Student: The site on this target, a HEPN AbiU2-like domain-containing protein from Paracoccaceae, mixes leucines and an isoleucine with arginines and acidic residues. How does a minibinder cover the greasy parts without stranding the charges? Here are the sequences.

Target: MNEVEFDALITELRNEADEAAWHIGFMKVAIGQNEMIADRLNGSYSGYAGLVARSAVKAAVILYCARAWDKARNSVSLRRAFDELPALDDLNARRSEQLATLGIEFDEATLAGRHANLLEEYGVAEASPEHHHIRLLRTEYFAHRVIESDDRKKLAKAGVDVDPATYDGLLRLAVTTVSLVGEFGYLWDRLSNPYPDRIAYAERCCSEFWRNVPVLRDVEEWKSL

Starting binder: MTKKEKKEKIISKLTSMVKSGEITIDRAVQLFKLYLSVIMKAPYEEVMKLGKEFKKFLKEEMK

The predicted pose of the binder on its target:
């Protein structure tokens, strides 16, 4: 893959991660603050709207992870970014030339450290049970009315539980996934990884929303407005 | 030098290099983003915003 093609891959990975980070932050709040949300909003119009919104966000996160971990040779995926990432010596040479043009001293140790950390984190995530079960989570979520499916049976055979605790695993994978995109980007163009901060910001936004959304529980009272 | 003055100087330098044909528009935008990140320690969102604005500026200058 040439420089132009790899730059396009990183750009598309970032475009998808930019959007996913918001859904991940929303999902973290939906899971982590579920009791508060339920206590405040169950039986209200805002509670019903909240159920729809939380379901849609979970679907978006599942689909994002499925695309990001797609193994198809020509996909916009972490696998393709990993396979096509230039060697460290080439990354160093590229960065050295860029910084020399700007008159800036280059510290190769920083890039080498980030490169080693990325390869390790990618390897751990790629081998994880959460990654292995992405397509089963996708099938389970979209097969909402089916009591049993082939994917569900395969999960049971593998000892994977498809209950709410499985969504904690999905969330951990999703956070790692956008972080990996940010680290591939850092190696390529030296831009800081924005996704931890963006997720934290999204969490604050969503928590504020749930804590302050108006509550109307009486359907007859609503009709009189 | 203020951050505004540093930004204006690097914009002027890179614009001059584009106009002379020493570097392409895309290369100049890459270098601008790198300068913002390394020297000015600008946050990611600011780097991306200013990079897009600089690209638009260079396209107009080269018409």

Tutor: The structures and the effects on binding are all computed, not measured, and may be mistaken. The binder's second helix lays L31, L34 and Y35 against target L102, while its third rests Y44 and V47 on target L191. Binder R27 and E45 pair with opposite charges on the target.

Student: What does the first trial, R27E with Y44D, do?

Tutor: It is predicted to diminish binding sharply. Binder R27 starts in a salt bridge with target E97, and binder Y44 lies against target R14, L191 and P194. The variant cannot be placed reliably. Reversing a charge and removing a ring could each be costly, but their effects aren't separated.

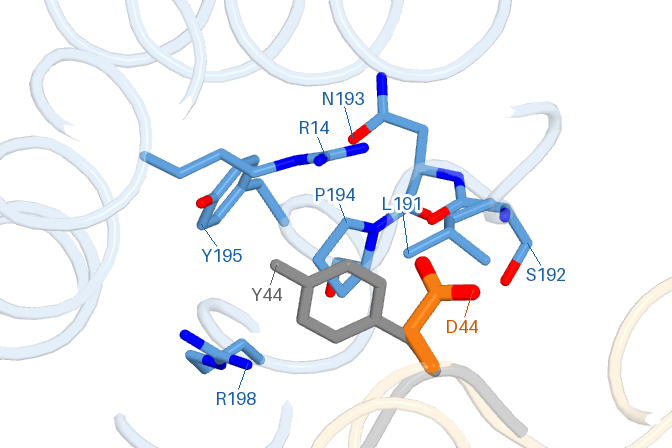
Y44D is shown with the old side chain gray, the new one orange, and target residues including R14, L191 and P194 blue. Throughout, dashed lines are the polar contacts of just the one model drawn; the text counts only contacts that most of the models share.

Student: And E45Q alone?

Tutor: That design is predicted to bind much more weakly. Binder E45 forms a salt bridge with target R198, and with glutamine no dependable binding position emerges. Glutamine is similar in size but neutral, which suggests that the negative charge matters.

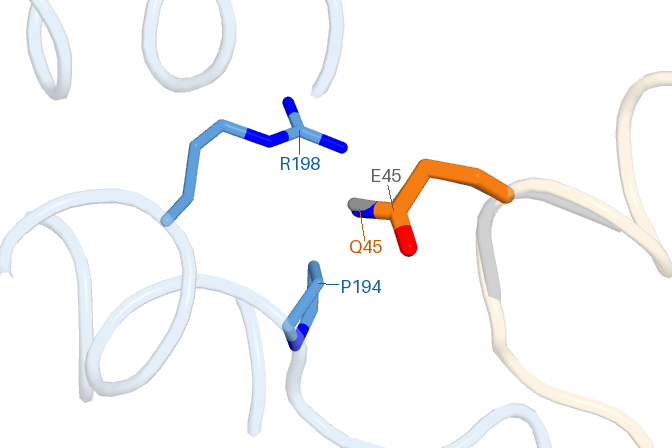
E45Q appears beside target P194 and R198.

Student: What about Y44M?

Tutor: This mutation is predicted to be very harmful, leaving the binder's placement uncertain. Methionine is hydrophobic, but its flexible chain probably cannot replace a broad, flat ring against target R14, L191 and P194.

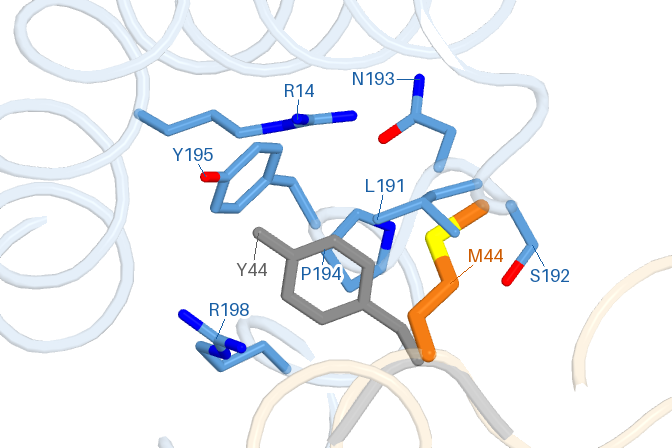
Y44M is drawn with target R14, L191, P194 and their neighbours.

Student: How do R27Y and E45D fare together?

Tutor: They are predicted to diminish binding greatly. The original residues form salt bridges with target E97 and R198, respectively, and the variant has no trustworthy fit. Tyrosine removes a positive charge and aspartate shortens an acid's reach, but this trial cannot apportion the loss.

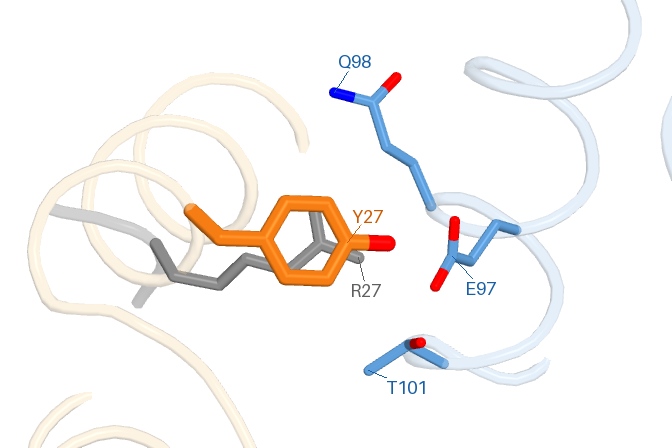
R27Y is shown near target E97, Q98 and T101.

Student: What happens with L31A and I39V?

Tutor: The pair is predicted to be highly harmful. In the second helix, binder L31 touches target Q98, T101 and L102, and binder I39 touches target I104. No clear complex emerges after both are shortened, perhaps because too much nonpolar surface is lost.

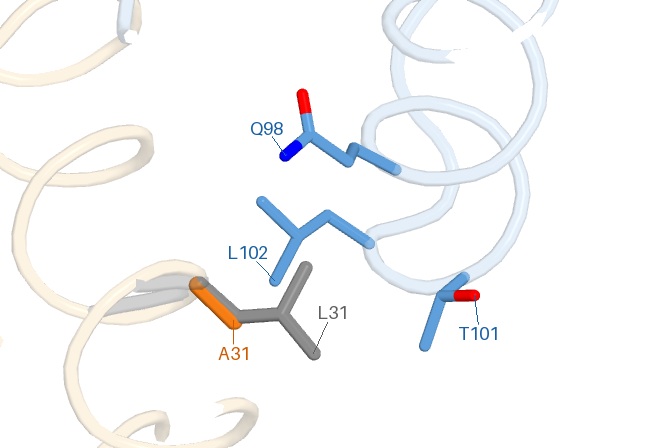
L31A appears with target Q98, T101 and L102.

Student: And Q30H, in the same helix?

Tutor: The binder is predicted to bind far more weakly. Its Q30 only grazes target E3, R94 and Q98, yet with histidine its position becomes doubtful. Such light contacts don't explain so large an effect.

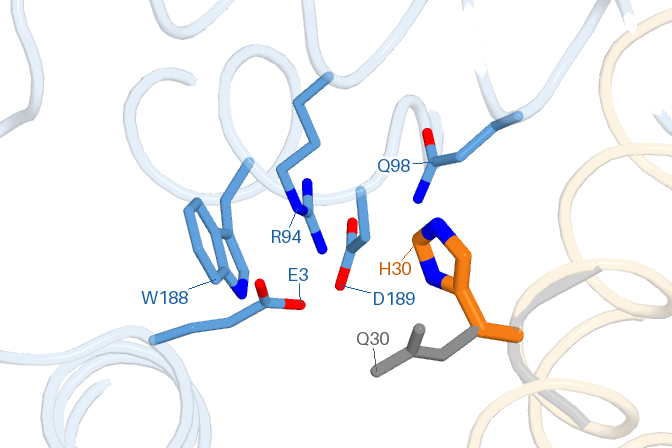
Q30H is drawn among target residues including E3, R94 and Q98.

Student: What about E45D with L50G, both in the third helix?

Tutor: Together they are predicted to boost binding, so this replaces the starting binder as the best design so far. Binder D45 keeps the salt bridge to target R198, while position 50 has no consistent target contact before or after. Elsewhere, binder M17 gains contact with target T101, and binder R27 pairs with target E3, though near the like charge of target R94. The binder may be settling differently, and neither mutation can take sole credit.

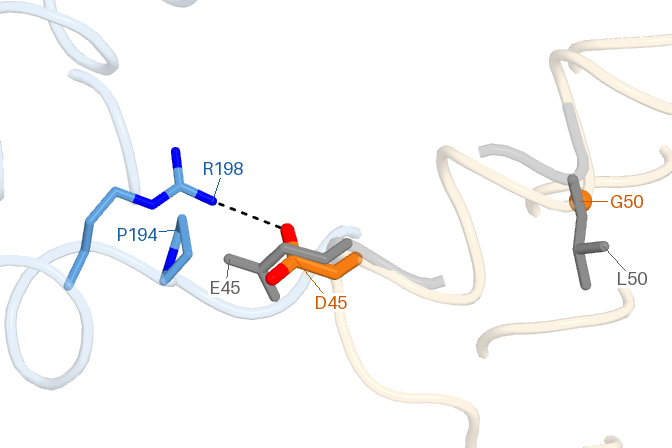
E45D and L50G are shown with target P194 and R198.

Student: Building on that, what do L31I and S37Q do?

Tutor: They are predicted to diminish binding severely. Binder L31 rests on target Q98 and T101, and binder S37 hydrogen-bonds to the backbone of target R190. The new contacts are uncertain. Isoleucine branches closer to the helix backbone and glutamine is longer than serine, so either might disturb a close fit.

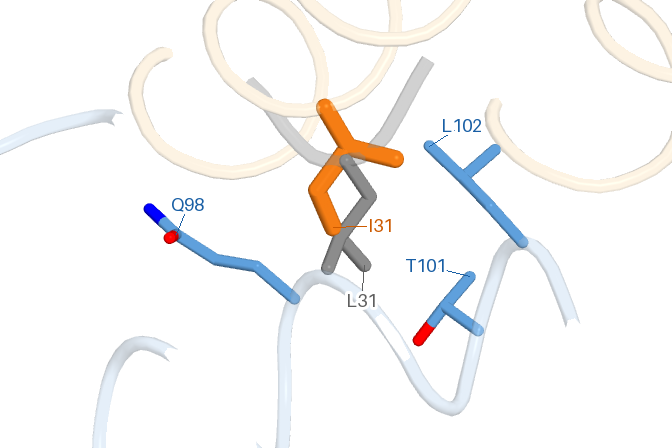
L31I appears beside target Q98, T101 and L102.

Student: And I39A by itself?

Tutor: It is predicted to be helpful and is carried forward. Isoleucine sits against target I104, whereas alanine only brushes it, and binder L31 also loses its contact with target T101. Less contact doesn't readily explain a gain, though alanine's preference for helices may contribute.

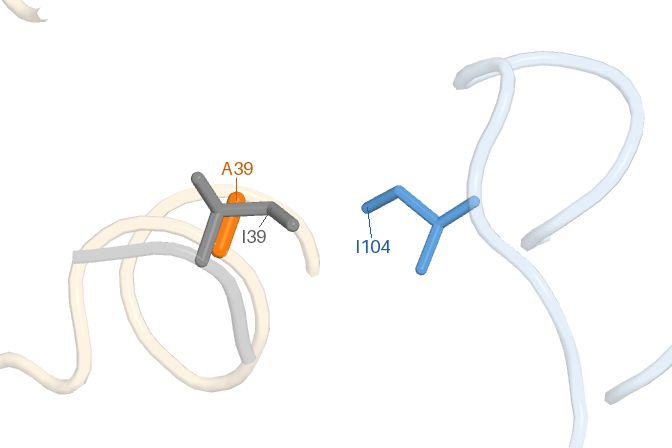
I39A is drawn next to target I104.

Student: How about I10A with Y35K?

Tutor: This variant is predicted to bind much more weakly and has no reliable placement. Binder I10, in the first helix, and Y35 both cover target L102, with the tyrosine also reaching target I104. Shrinking one and charging the other plausibly leaves that greasy patch poorly matched.

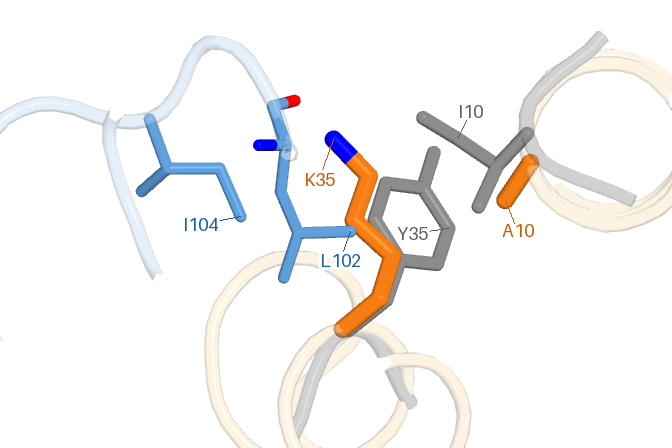
Y35K and I10A are shown with target L102 and I104.

Student: What does S37R do alone?

Tutor: It is predicted to be strongly harmful. Serine hydrogen-bonds to the backbone of target R190, whereas arginine yields no convincing arrangement. A long, positive side chain probably suits neither that close approach nor the target arginine's charge.

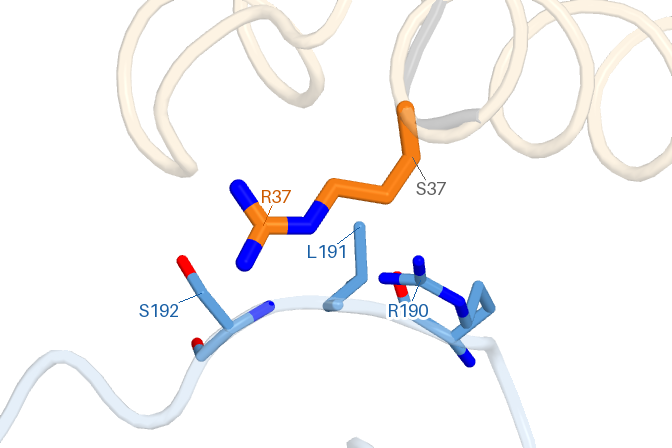
S37R appears near target R190, L191 and S192.

Student: And R27W with L31A?

Tutor: These mutations are predicted to diminish binding steeply. In the best design so far, R27 pairs with target E3 and L31 leans on target Q98. The variant's position is unresolved. Tryptophan cannot form that salt bridge and alanine offers less surface, so either could be responsible.

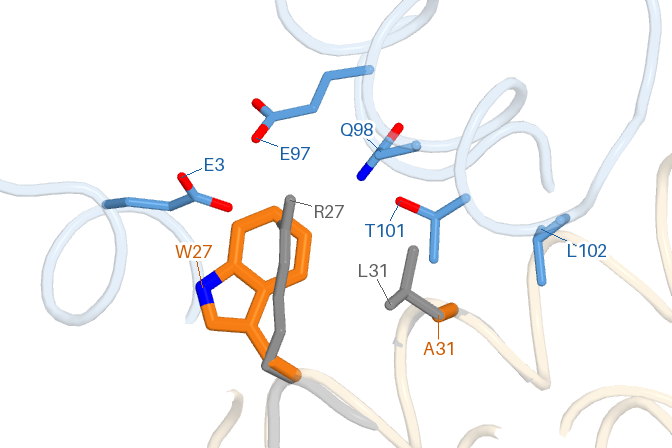
R27W and L31A are drawn with target residues including E3, E97 and Q98.

Student: What comes of Q30F and L31F?

Tutor: The result is predicted to bind far more weakly. Binder Q30 skims a polar cluster of target E3, D7, R94, Q98 and D189, while binder L31 meets target Q98. The two rings give no settled fit, possibly because they crowd polar groups without offering hydrogen bonds.

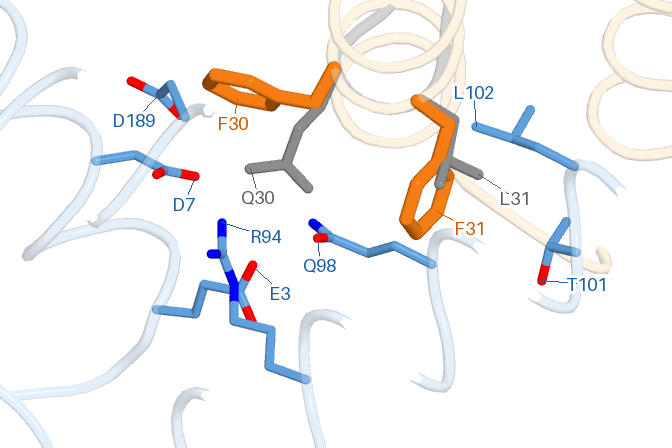
Q30F and L31F appear among target residues including R94, Q98 and D189.

Student: How do P43N and V47A fare?

Tutor: This design is predicted to bind more tightly, and both mutations are kept. Binder position 43, in a loop, goes from no lasting contact to brushing target S192, while position 47 eases off target L191 to a light touch. Binder K33 regains a contact with target L191 present at the start, and binder S37 adds a hydrogen bond to target R190. A freer loop and a smaller side chain may together let the second helix seat better.

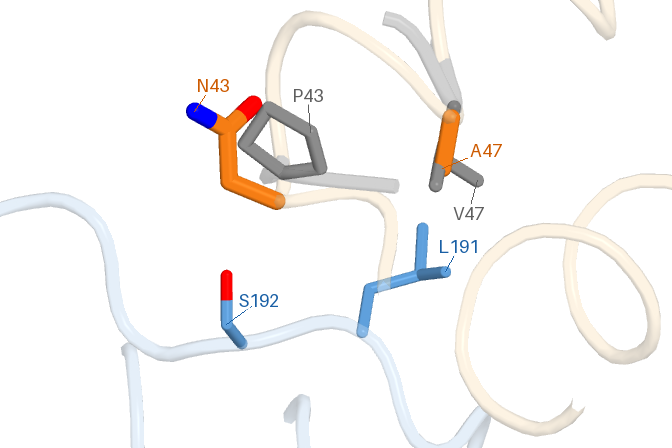
V47A and P43N are shown beside target L191 and S192.

Student: What about K33L with Y35H?

Tutor: That combination is predicted to be very harmful. Binder K33 lies against target L191, and binder Y35 against target L102 and I104, but their replacements cannot be located with confidence. Histidine's smaller, more polar ring may cover the patch poorly, though losing the lysine could also matter.

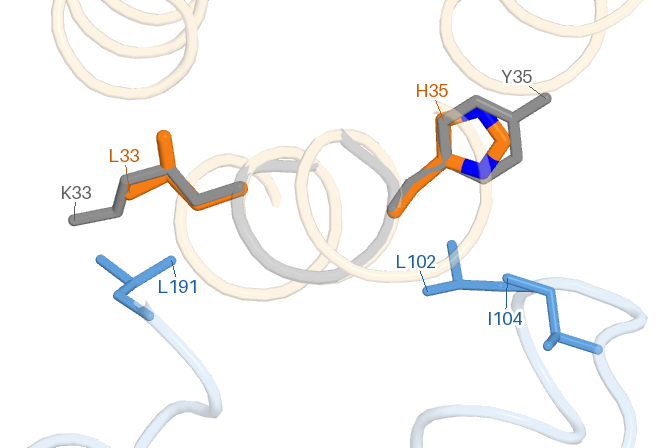
Y35H and K33L are drawn with target L102, I104 and L191.

Student: And S37V with Y44F?

Tutor: They are predicted to diminish binding greatly, leaving no well-defined complex. Binder S37 hydrogen-bonds to target R190. Binder Y44 contacts target R14, L191, P194 and R198, and its backbone hydrogen-bonds to target S192. Both mutations remove a hydroxyl. Serine's has the clearer role, but neither change is isolated.

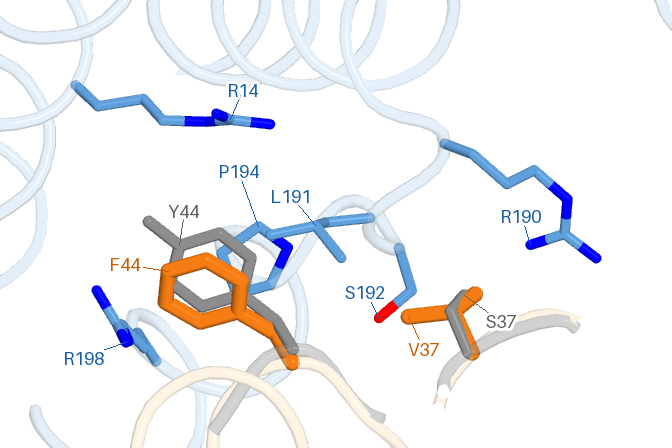
Y44F and S37V appear with target residues including R14, R190 and S192.

Student: Which design is best overall?

Tutor: The one carrying I39A, P43N, E45D, V47A and L50G. It is predicted to bind far more tightly than the starting binder, and its interface is modelled with confidence.

Final binder: MTKKEKKEKIISKLTSMVKSGEITIDRAVQLFKLYLSVAMKANYDEAMKGGKEFKKFLKEEMK

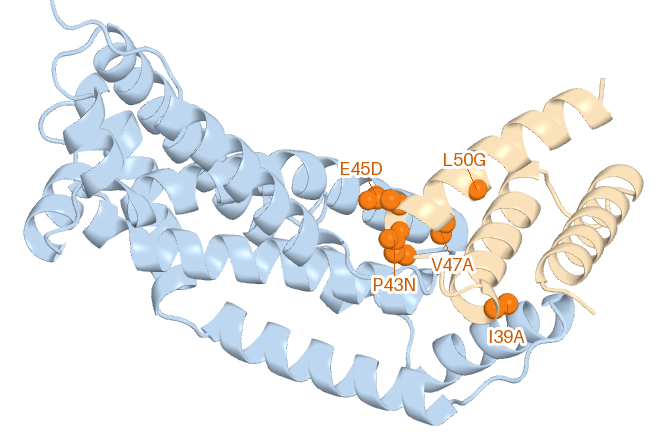
The whole final complex shows the target in pale blue and the binder in pale orange, with side chains that differ from the start as orange spheres.

Student: So what does this target want from a binder?

Tutor: The predictions favor hydrophobic cover for target L99, L102 and I104, supplied collectively by binder I10, L34, Y35 and V38. Alongside, binder L31 meets target Q98, and binder K13 and M17 engage target T101. Around target L191, they favor binder K33, M48 and tyrosine at 44. The preferred polar partners are a small hydroxyl at binder 37 for target R190, an acid at 45 for target R198, and probably arginine at 27 for target E3.

They disfavor neutralizing binder position 45, or placing methionine at 44, arginine at 37 or histidine at 30. Changes at 27, 31 and 35 also look risky, although that evidence comes only from paired mutations. More contact is not always preferred: the predictions favor alanine at binder 39 and, in combination with N43, at 47.